Side-chain edits in a minibinder against a DUF559 domain-containing protein

The surface covered by the starting binder was formed mainly by two target helices, with nonpolar side chains at its center and polar and charged ones around them. The binder was a three-helix protein of 63 residues. All structures and binding effects described here came from computation rather than measurement.

Target sequence: MTEPLPTYHTDEMPSEPERAFLTHWHQLASGYPEPLCQENGGELLFATEVGRKFRFDFAWPKLRVAVEIDGGQWKSKGGRHARDTDREKHNCAVSLGWYVLRYSPEMVESDPVRMIREVVSLLKRRLDE

Starting binder sequence: MTRKERILYRAAEQALAEMEQGAVKEGESFTAYVFRKAKELGLDGDDFLKAVYARVRELLRAQ

At the start, binder F30 lay against target P112 and V113, with its backbone hydrogen-bonded to that of target E109. Binder Y53, V56, R57 and L60, along the third helix, gathered around target L28, and binder E20 formed a salt bridge with target R117. Each variant was made from, and compared with, the best design up to that point, called the parent sequence.

L60H/Q63A ranked worse than the parent sequence. Binder L60 had rested against target L28 and R117, and the backbone of the terminal Q63 had hydrogen-bonded to target K124. The variant could not be placed reliably on the target. A polar histidine may suit leucine's site poorly, but the two edits were not separated.

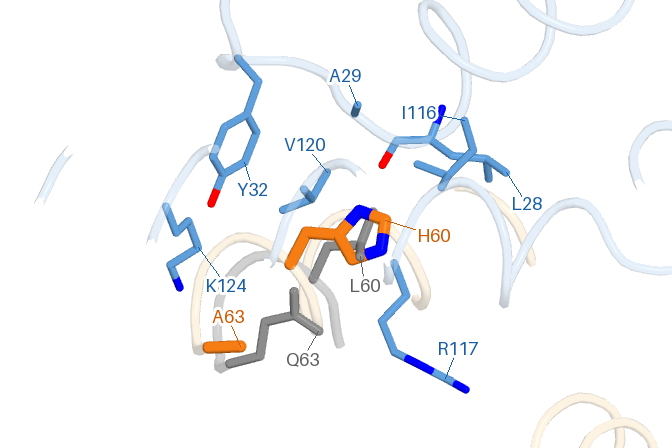
L60H/Q63A near target L28, R117 and K124, with old side chains in gray, new ones in orange and target residues in blue. Throughout, dashed lines are the polar contacts of just the one model drawn; the discussion ignores those that don't recur across predictions.

R57Y/L60F ranked far worse. Binder R57 had lain across target L28 and hydrogen-bonded to the backbone of target Q27. Rigid rings now replaced both this arginine and L60, and no dependable binding mode emerged. Either ring might have fitted badly around target L28.

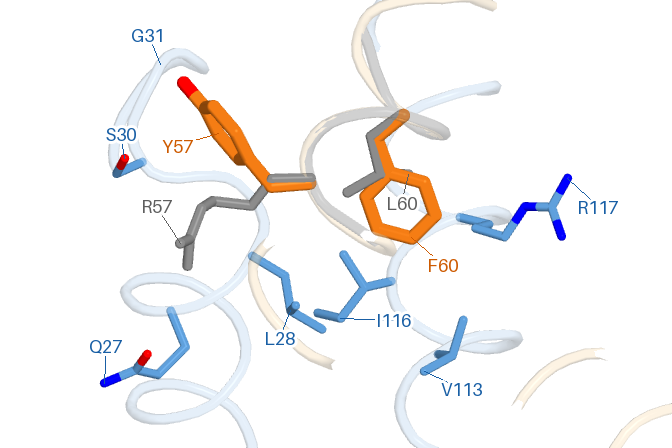
R57Y/L60F near target Q27, L28 and R117, with the variant laid onto the parent's pose.

L60Q alone also ranked far worse, and its position on the target was uncertain. Glutamine is close to leucine in size, so the likely cost was putting a polar amide against target L28 and the hydrocarbon stem of target R117.

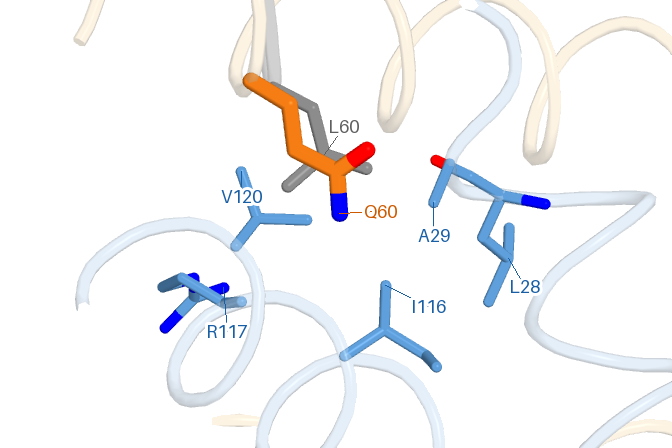
L60Q beside target L28, I116, R117 and V120.

With F30Y, the design ranked worse and lacked a well-defined docking position. Tyrosine adds only a hydroxyl to the ring that had covered target P112 and V113, which suggests that this nonpolar spot offered the group too little room or no hydrogen-bond partner.

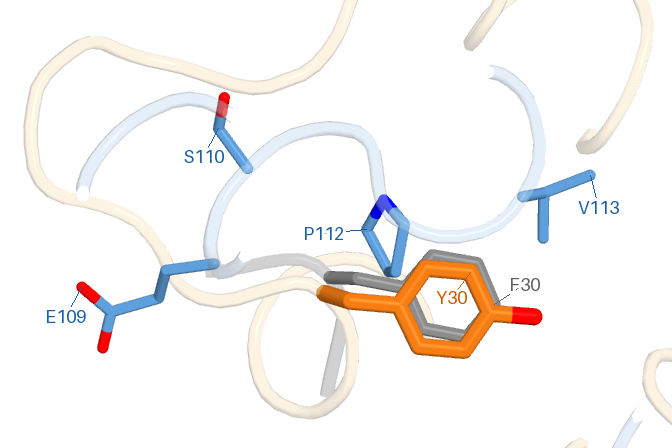
F30Y beside target E109, P112 and V113.

L60E ranked far worse, again without a trustworthy model of the complex. Although glutamate could in principle pair with target R117, leucine had also covered target L28. As with glutamine, the result pointed to a need for nonpolar packing here.

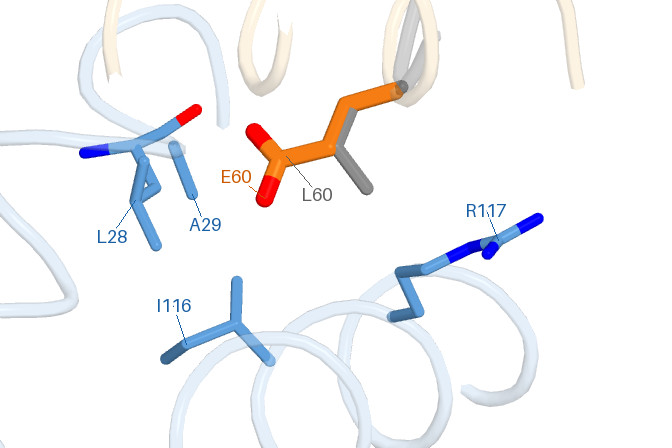
L60E near target L28 and R117, with the variant laid onto the parent's pose.

The pair E28R/R57E ranked worse. Binder E28, in a loop, had only grazed target S110, whereas glutamate at binder position 57 could not donate arginine's hydrogen bond to the backbone of target Q27. That loss is a plausible cause, but the placement was unreliable and two charges had been reversed at once.

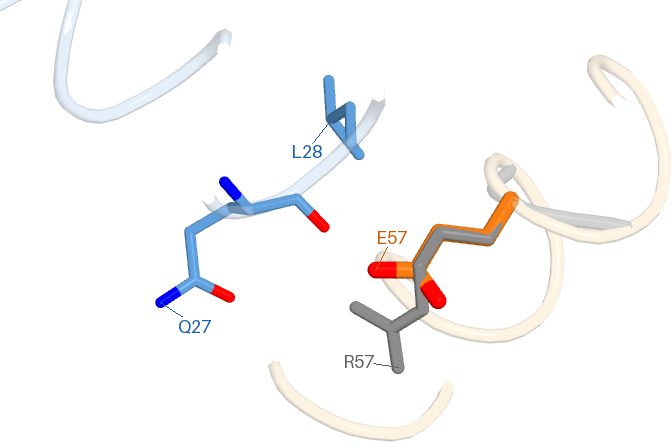
R57E near target Q27 and L28, with the variant laid onto the parent's pose.

E28K/F30L ranked far worse and yielded no convincing complex. Leucine offers less surface than phenylalanine for covering target P112 and V113, although the charge reversal near target S110 may also have contributed.

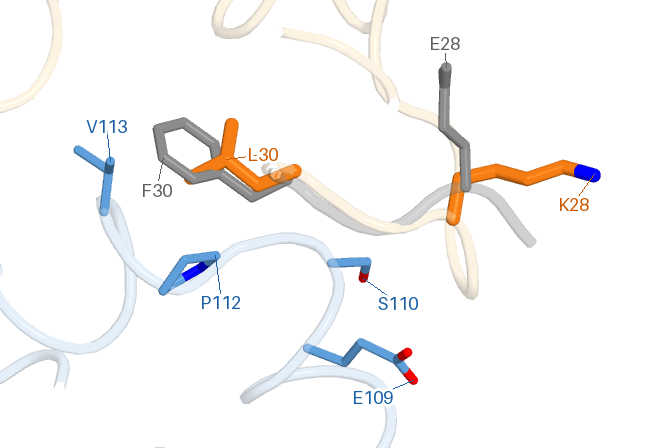
E28K/F30L near target E109, S110, P112 and V113, with the variant laid onto the parent's pose.

S29G/L60M ranked about level with the parent sequence. Binder S29 had leaned on target E109, and glycine only brushed E109 and S110. Methionine kept leucine's contacts with target L28 and R117 and extended to I116 and V120, consistent with a site that accepts flexible nonpolar chains. Binder F30 and Y53 gained contacts with target H24, while binder M19 left target V113 and the salt bridge from binder E20 disappeared. Gains and losses may have cancelled, and neither edit was kept.

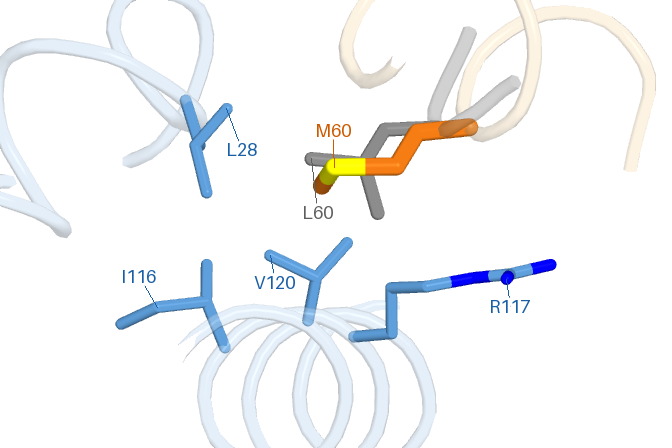
L60M among target L28, I116, R117 and V120.

Q63M ranked better and became the parent sequence. Glutamine had contributed only a backbone hydrogen bond to target K124. Methionine preserved it and also settled against target R117, V120, S121 and K124. The gain probably came from covering the valine and the hydrocarbon portions of the long basic side chains.

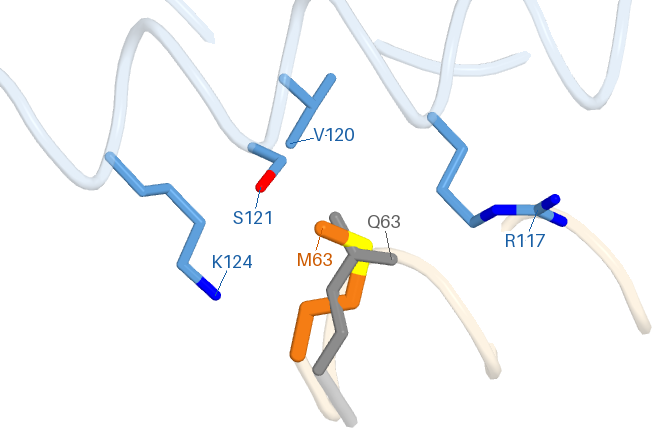
Q63M against target R117, V120, S121 and K124.

Y53P ranked about the same and was not adopted. Proline, in the binder's third helix, touched target Q27 and L28 as tyrosine had, so the large aromatic ring appeared dispensable. Binder E28 gained a backbone hydrogen bond to target S110, and binder L60 lost contact with target L28.

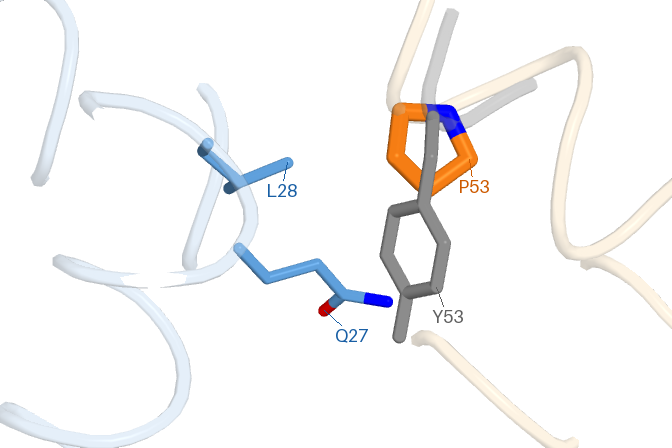
Y53P beside target Q27 and L28.

The combination F35Q/Y53P ranked better, and both edits were carried forward. Proline now touched target L28 but not Q27. The changes at binder E28 and L60 recurred, and binder M63 lost contact with target V120. Since proline alone had been neutral, F35Q made the difference, at least in its company. Neither residue at position 35, in the binder's second helix, touched the target consistently, so the contacts did not explain the gain.

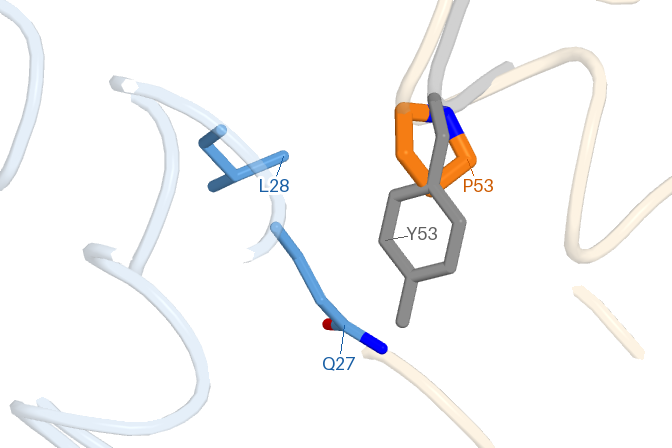
Y53P, from the F35Q/Y53P variant, beside target Q27 and L28.

E20M/M63L ranked far worse, and the binder's placement became doubtful. The first edit removed the charge that paired with target R117, and the second put a shorter, branched chain where methionine had run along target R117, S121 and K124. Either could have mattered, although S29G/L60M had lost the salt bridge without a net penalty.

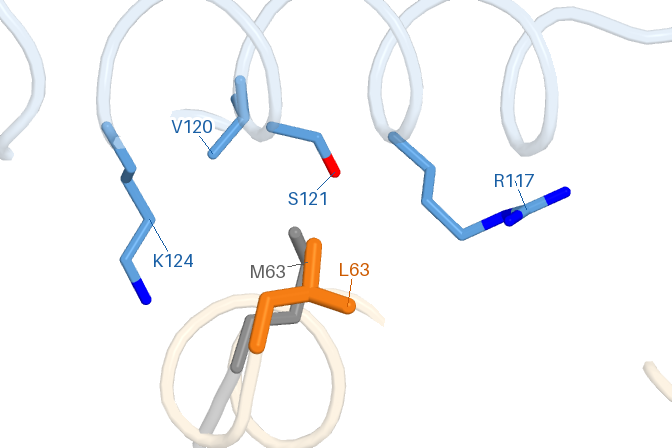
M63L near target R117, V120, S121 and K124.

M19Q/M63Y ranked worse. Binder position 19, in the first helix, traded packing on target V113 for a hydrogen bond to target D111. Tyrosine kept the contacts with target R117 and S121 and the backbone bond to K124, but no longer packed against that lysine. Binder E28 also lost its bond to target S110. The new polar contact apparently did not make up for these losses.

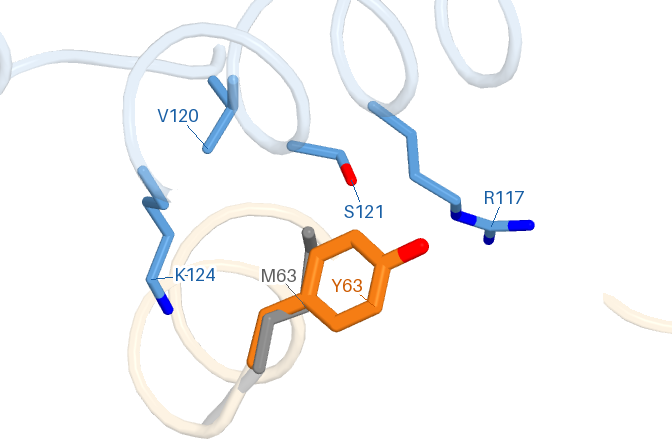
M63Y beside target R117, V120, S121 and K124.

M19V/T31I ranked far better and became the parent sequence. Valine gave up the contact with target V113 and only skimmed D111. Binder T31 had made no lasting contact, whereas isoleucine, on the second helix, met Y8 and M13 in the target's N-terminal loop region. Binder L49 and P53 also reached target Y8, and binder M63 regained target V120. This new nonpolar cluster is the likeliest explanation, although neither edit was tried alone.

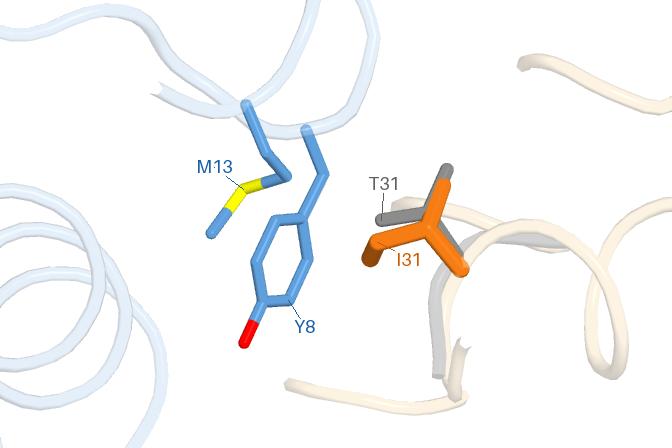
T31I against target Y8 and M13, with the old binder laid onto the new pose.

P53W ranked worse. Proline had touched target Y8 and L28, whereas tryptophan touched Q27 and L28. Binder L60 recovered target L28, but binder I31 lost target Y8 and M13, and binder L49 lost Y8 as well. The bulky ring may have crowded the target's tyrosine out of the cluster.

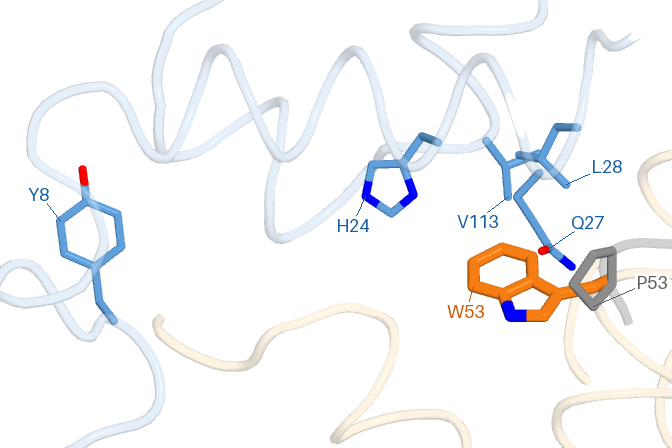
P53W near target Y8, Q27 and L28.

P53Q ranked far worse. Glutamine retained target L28 but not Y8. Binder I31 again lost target Y8 and M13, and binder S29 lost target E109, while binder L60 gained target V120. Both replacements suggested that compact, nonpolar proline helped accommodate target Y8, a role not seen before M19V/T31I, when tyrosine had served equally well.

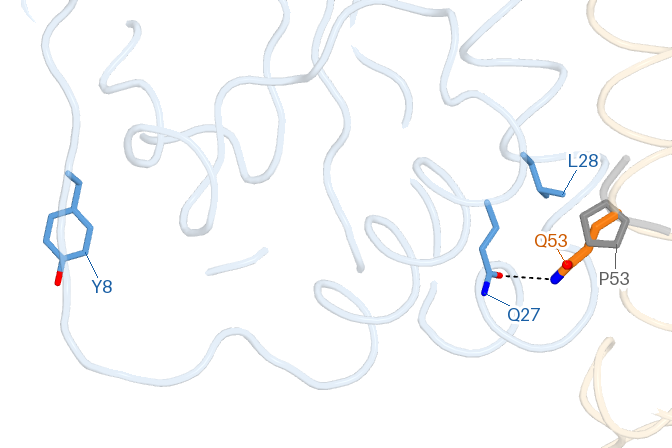
P53Q near target Y8, Q27 and L28.

The best design overall carried M19V/T31I/F35Q/Y53P/Q63M. It ranked far better than the starting binder, and its interface was predicted with confidence.

Final binder sequence: MTRKERILYRAAEQALAEVEQGAVKEGESFIAYVQRKAKELGLDGDDFLKAVPARVRELLRAM

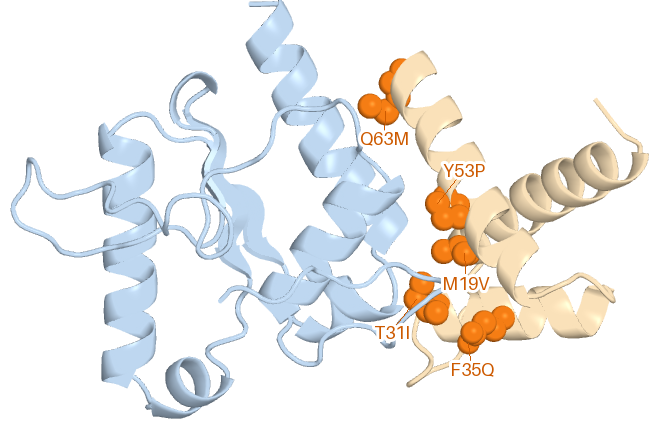
The final complex, with the target in pale blue, the binder in pale orange and the side chains that differ from the start as orange spheres.

For this target, the predictions favored broad nonpolar coverage. At the center, that meant phenylalanine at binder position 30 over target P112 and V113, valine at 56 between target L28 and V113, and leucine, or perhaps methionine, at 60 against target R117. At the edges, it meant methionine at binder position 63 along target R117, V120 and S121, and a cluster of binder I31, L49 and P53 around target Y8, with I31 also reaching target M13. Binder E20 and R57 supplied polar links to target R117 and the backbone of target Q27, though neither was tested alone. Away from the interface, glutamine was favored at binder position 35 when paired with P53. The predictions disfavored polar or charged side chains at binder position 60, an added hydroxyl at 30, and tryptophan or glutamine at 53 once target Y8 was engaged.